Mutational analysis of a minibinder against a cyanobacterial ester cyclase

The target was an ester cyclase from Cyanophyceae: MSDLTNKEIVAVFFEIYNNKDYQAMYRYFVPNYYDHSLPQVRSIEDAIAILKKTHASFPDIQVRIDDLIEEDNKVVFRGRFTGTQLGEFAGFPPSGLRVEFEALEIFKLENQKITASWGYWPMTEIIRQINQPSV

The starting binder was an 82-residue minibinder: MTRAQRLALRILAVPNLEQLDQIKDFVGDHPRLRRVYDREVDIVVDIILGDEDDDEEFDALWDSLSPSTRALVRAEIAYRRR

All structures and binding outcomes described here were predicted by computation, and none was measured experimentally.

The first mutant carried Arg32→Leu, Val36→Phe and Glu40→Val in binder helix 2. Arg32 had formed a salt bridge with target Asp67, Val36 had rested against target Arg78, Glu102 and Leu104, and Glu40 had hydrogen-bonded to target Tyr120. Predicted affinity fell sharply relative to the parent, the starting design. No reliable binding arrangement emerged, possibly because two polar links had been removed together.

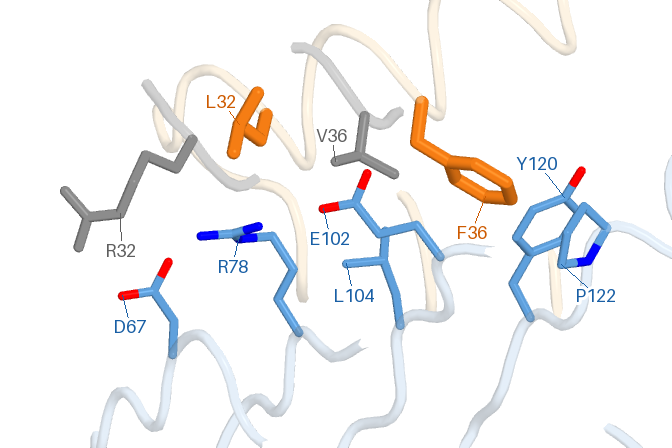
Arg32→Leu and Val36→Phe overlaid on the parent's pose near target Asp67, Arg78 and Glu102, with old side chains gray, new ones orange and target residues blue. Only one of the repeated predictions is pictured each time, with dashes for its possible hydrogen bonds; only those that persist from model to model count as bonds in the text.

Leu33→Arg was next paired with Val36→Phe. Leu33, also in helix 2, had contacted target Ile69, Val76 and Arg78. This mutant was expected to be a much weaker binder, and its placement was uncertain. A positive charge beside target Arg78 may have been unfavorable, as may the bulk of Phe36.

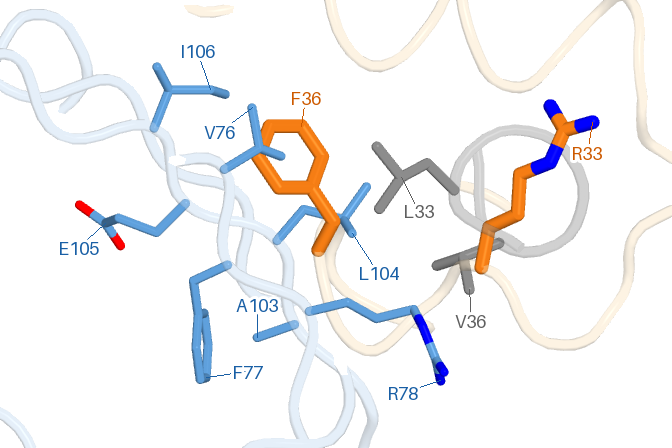
Leu33→Arg and Val36→Phe overlaid on the parent's pose near target Val76, Arg78 and Leu104.

Gln22→Tyr, in helix 1, was combined with Arg32→Leu, replacing a hydrogen-bond partner of the target His36 backbone and the salt-bridge partner of target Asp67. The modelled interaction became far weaker. Both new side chains only grazed the target, and binder Leu12 lost contact with target Ile127. Neither replacement appeared to compensate for the polar bond it removed.

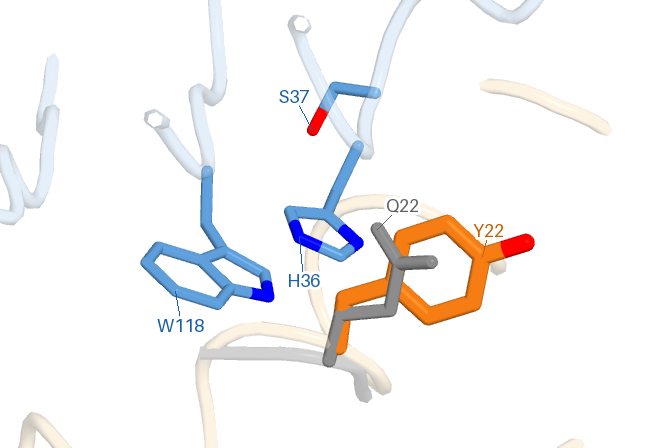
Gln22→Tyr beside target His36, Ser37 and Trp118.

Leu12→Phe and Ala13→Gly altered helix 1, where Leu12 had leaned on target Ile127 and Ala13 had brushed target Thr124. The pair was predicted to be strongly deleterious. No dependable complex was obtained, although glycine could have loosened the helix and phenylalanine could have crowded the interface.

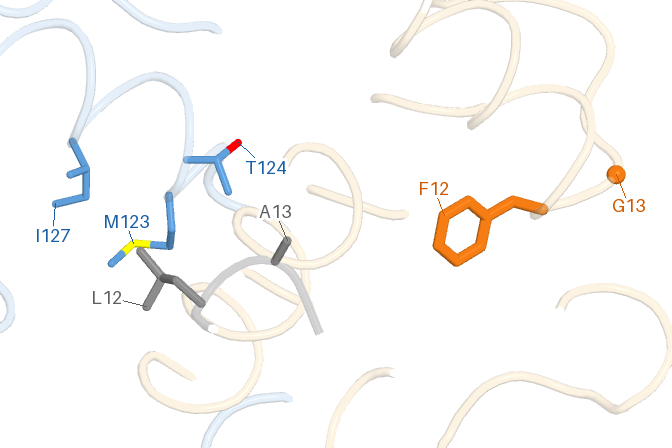
Leu12→Phe and Ala13→Gly overlaid on the parent's pose near target Met123, Thr124 and Ile127.

Another mutant joined Ile23→Pro in helix 1 with Arg35→Ala in helix 2. Ile23 had nestled against target Leu104, Ile106 and Trp118, while Arg35 had lain near the like-charged target Arg78. Predicted affinity dropped steeply, and the binding mode was unresolved. Proline probably distorted the helix at this hydrophobic patch, outweighing any relief of repulsion.

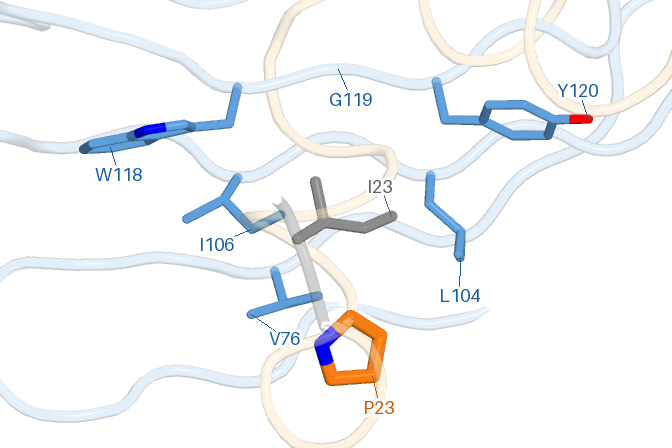
Ile23→Pro overlaid on the parent's pose near target Leu104, Ile106 and Trp118.

Phe26→Trp was tested with Glu40→Phe. Phe26, in helix 1, had covered target Lys74, Ile106 and Trp118, and Glu40 had bonded to target Tyr120. These mutations were expected to reduce affinity greatly. The binder could not be placed reliably, perhaps owing to the added bulk or the missing hydrogen bond.

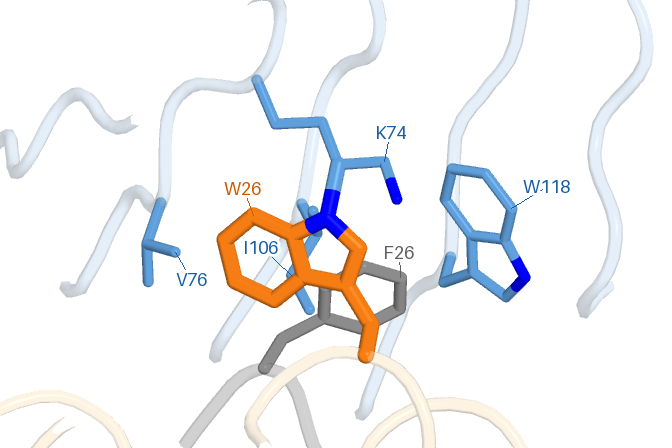
Phe26→Trp beside target Lys74, Ile106 and Trp118.

Ala8→Gln and Leu9→Trp changed neighbors in helix 1. Ala8 had scarcely reached target Phe92, whereas Leu9 had contacted target Thr124 and Ile127. Predicted affinity rose, and this mutant became the parent. Gln8 lay against Phe92 and hydrogen-bonded to the target Ala90 backbone, while Trp9 kept the leucine's contacts and bonded to the Thr124 backbone. Binder Asn16 also gained a bond to that backbone and contact with target Pro122. Both larger side chains seemed to suit a surface mixing nonpolar groups with accessible backbone, but their contributions were not separated.

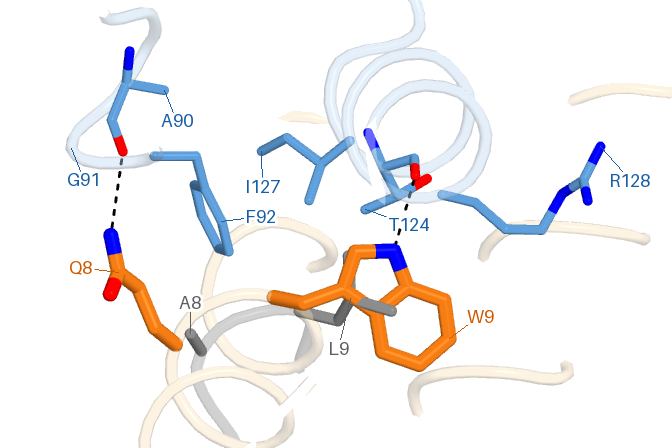
Leu9→Trp and Ala8→Gln beside target Ala90, Phe92, Thr124 and Ile127.

In helix 2, Arg39→Tyr and Val44→His replaced a salt-bridge partner of target Glu102 and a valine at the fringe of target Tyr120 and Thr124. The combination was predicted to be roughly neutral, and the parent was retained. Tyr39 found no persistent partner, but His44 met both Tyr120 and Thr124 and hydrogen-bonded to the latter. The gain may have offset the loss.

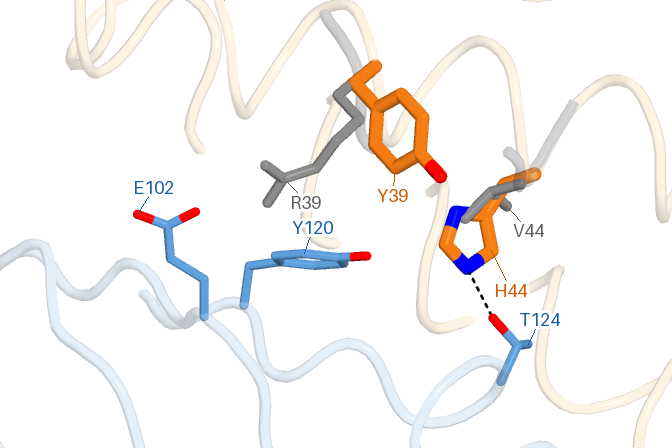
Val44→His and Arg39→Tyr beside target Glu102, Tyr120 and Thr124.

Gln8→Leu and Glu40→Ser exchanged the residues bonded to target Ala90 and Tyr120, respectively. The modelled interaction weakened greatly, leaving no well-defined complex. A leucine side chain cannot hydrogen-bond, and serine may have been too short to reach Tyr120.

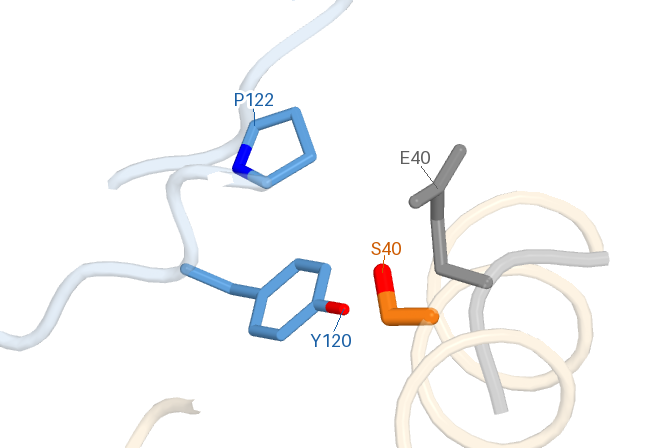
Glu40→Ser beside target Tyr120 and Pro122.

Ala13→Pro, Leu20→Arg and Arg39→Tyr were introduced together. Ala13 had skimmed target Thr124, Leu20 in helix 1 had rested on target Tyr120, and Arg39 had paired with target Glu102. A far weaker binder was predicted, with no trustworthy orientation. Proline within a helix and a charge at a hydrophobic contact were both plausible causes.

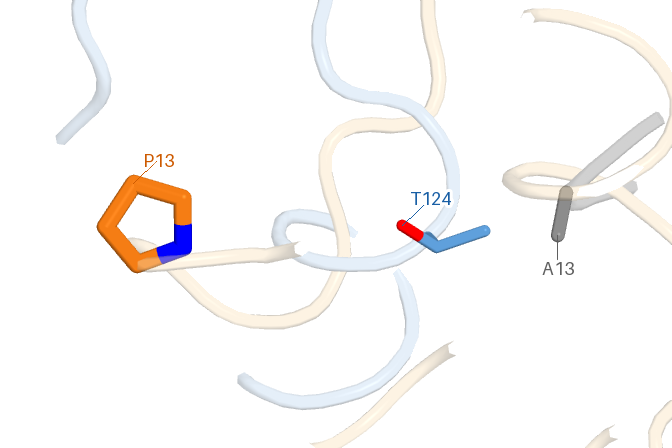
Ala13→Pro overlaid on the parent's pose near target Thr124.

Met1→Tyr and His30→Leu affected binder loop residues that had touched target Asn131 and Ile69, respectively. Predicted affinity fell markedly. Leu30 still met Ile69, but Tyr1 had no stable contact, and binder Gln8 and Trp9 lost their bonds to the target backbone. These losses suggested that the start of helix 1 had shifted.

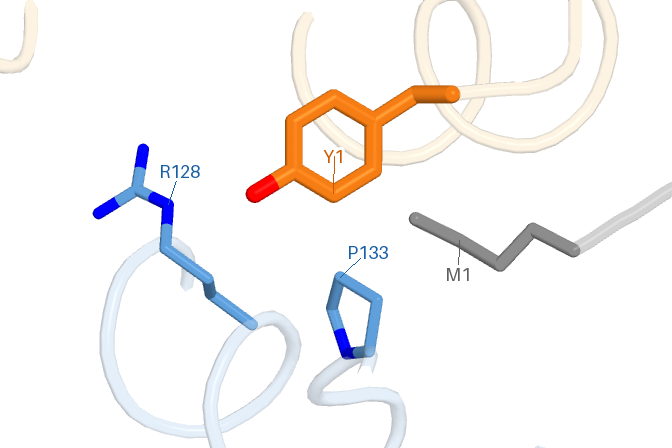
Met1→Tyr near target Arg128 and Pro133, with the parent overlaid on the new pose.

The next mutant comprised Phe26→Ala in helix 1 and Tyr37→Trp and Val44→Asn in helix 2. Phe26 had spanned target Lys74, Ile106 and Trp118, whereas Tyr37 had only grazed target Leu104, and Val44 target Tyr120 and Thr124. The set was expected to enhance affinity and was carried forward as the parent. Ala26 kept contact with Trp118 and bonded through its backbone to Lys74, Asn44 hydrogen-bonded to Tyr120 and Thr124, and Trp37 remained peripheral. Binder Val27 now reached Ile106, and binder His30 traded target Ile69 for a hydrogen bond to target Glu71. Removing the ring may have let the binder settle closer, although no mutation could be credited alone.

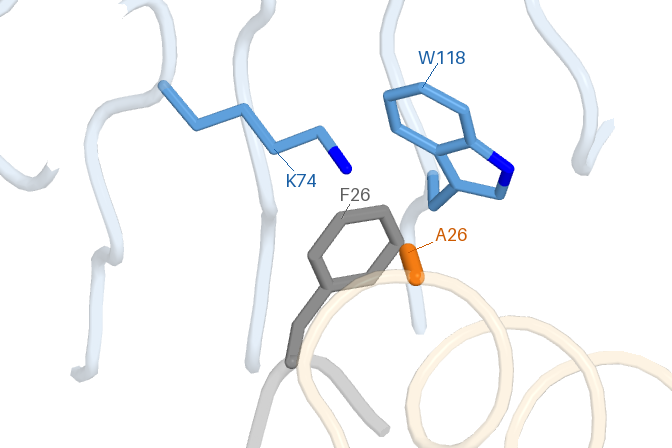
Phe26→Ala near target Lys74 and Trp118, with the preceding parent overlaid on the new pose.

Ala13→Val, Leu20→Phe and Arg35→Gln followed. Ala13 had bordered target Thr124, Leu20 had contacted target Tyr120, and Arg35, though near target Arg78, had formed a salt bridge with target Glu102 in this parent. The trio was predicted to be highly deleterious, and the geometry was uncertain. Crowding along helix 1 or loss of the salt bridge could have been responsible.

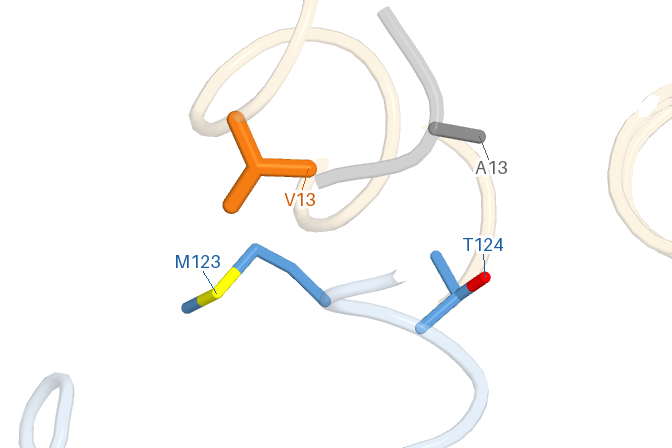
Ala13→Val overlaid on the parent's pose near target Met123 and Thr124.

Leu20→Ile and Leu33→Ile altered the branching of side chains lying against target Tyr120 and Val76, respectively. The modelled interaction became much weaker. Ile33 retained Val76, but Ile20 made no lasting contact, and binder Gln8 and Asn16 lost bonds to the target backbone at Ala90 and Trp121. Position 20 thus appeared to need the shape of leucine as well as its hydrophobicity.

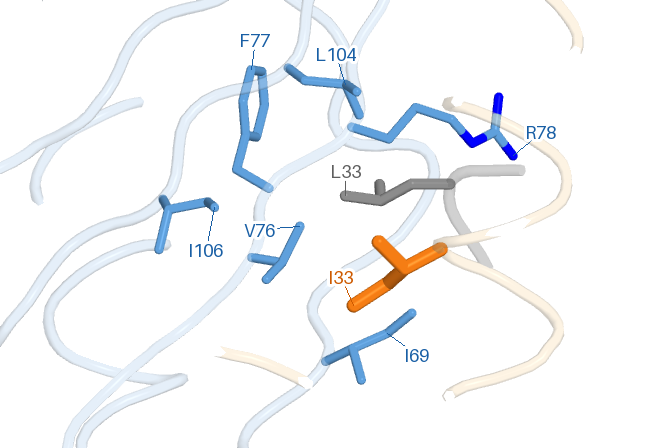
Leu33→Ile beside target Ile69, Val76 and Arg78.

Gln8→Glu, Leu12→Val and the reversion Ala26→Phe all lay in helix 1. Gln8 had engaged target Ala90 and Phe92, Leu12 target Met123 and Ile127, and Ala26 target Lys74 and Trp118. Predicted affinity declined sharply. Val12 kept the leucine's partners and Phe26 recovered its earlier ones, but Glu8 hardly reached Phe92, and the bonds to Ala90 and Lys74 disappeared. Glutamate's lack of an amide hydrogen-bond donor may have contributed.

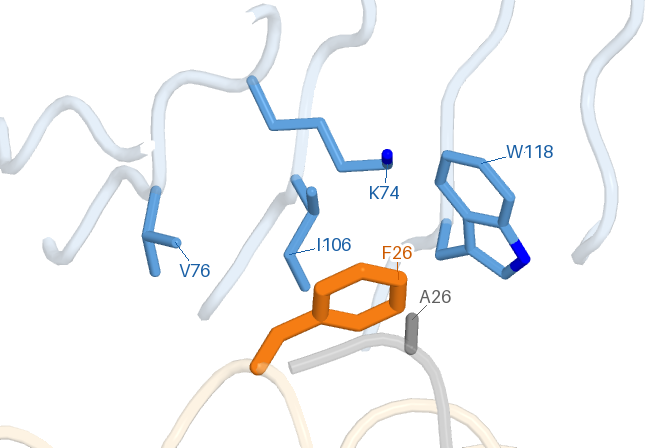
Ala26→Phe near target Lys74, Ile106 and Trp118, with the parent overlaid on the new pose.

Trp9→Tyr, Leu12→Thr and Gln19→Leu also fell in helix 1. Trp9 and Leu12 had together covered target Met123, Thr124 and Ile127, and Gln19 had bonded to the target Ser37 backbone. This mutant was expected to be a far weaker binder, and no credible arrangement was found. Reduced hydrophobic coverage and removal of the glutamine amide were possible reasons.

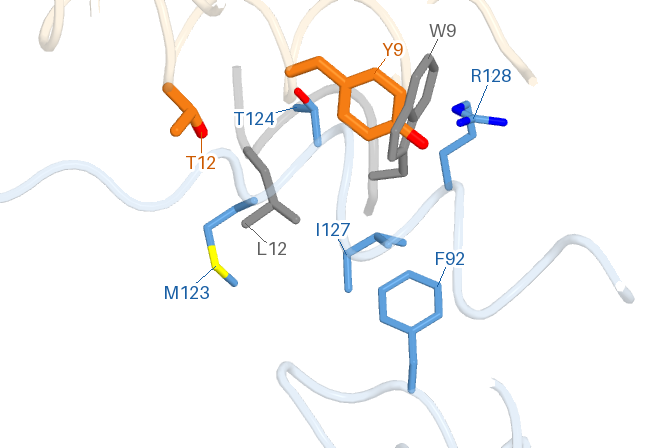
Trp9→Tyr and Leu12→Thr overlaid on the parent's pose near target Met123, Thr124 and Ile127.

The best design overall, predicted to bind far more strongly than the starting one, carried Ala8→Gln, Leu9→Trp, Phe26→Ala, Tyr37→Trp and Val44→Asn: MTRAQRLQWRILAVPNLEQLDQIKDAVGDHPRLRRVWDREVDINVDIILGDEDDDEEFDALWDSLSPSTRALVRAEIAYRRR

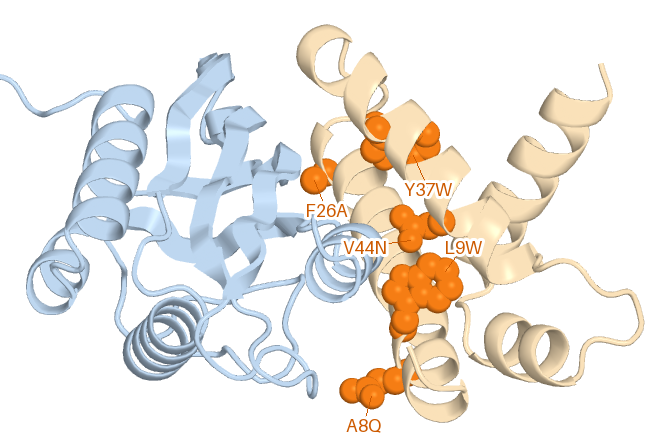
The final complex, with the target pale blue, the binder pale orange and side chains that differ from the start as orange spheres.

Taken together, the predictions favored closely fitted hydrophobic contacts bordered by hydrogen bonds, though every preference was inferred from combined mutations. On the binder, these meant a large aromatic at position 9 and leucine at 12 against the target helix bearing Ile127, leucine at 20 against target Tyr120, and aliphatic residues at 23, 27, 33 and 36 over the target strands bearing Val76, Leu104 and Ile106. A small residue was favored at 26, while the role of Trp37 was not explained by its contacts.

The favored polar groups were amides at binder positions 8, 16 and 19 for the target backbone, and hydrogen-bonding side chains at 30 for target Glu71 and at 40 and 44 for target Tyr120. Arginines at 32, 35 and 39 complemented target Asp67 and Glu102. The predictions disfavored combinations that put proline or glycine in helix 1, enlarged positions 13 or 36, placed charges at 20 or 33, or removed a polar bond without supplying another.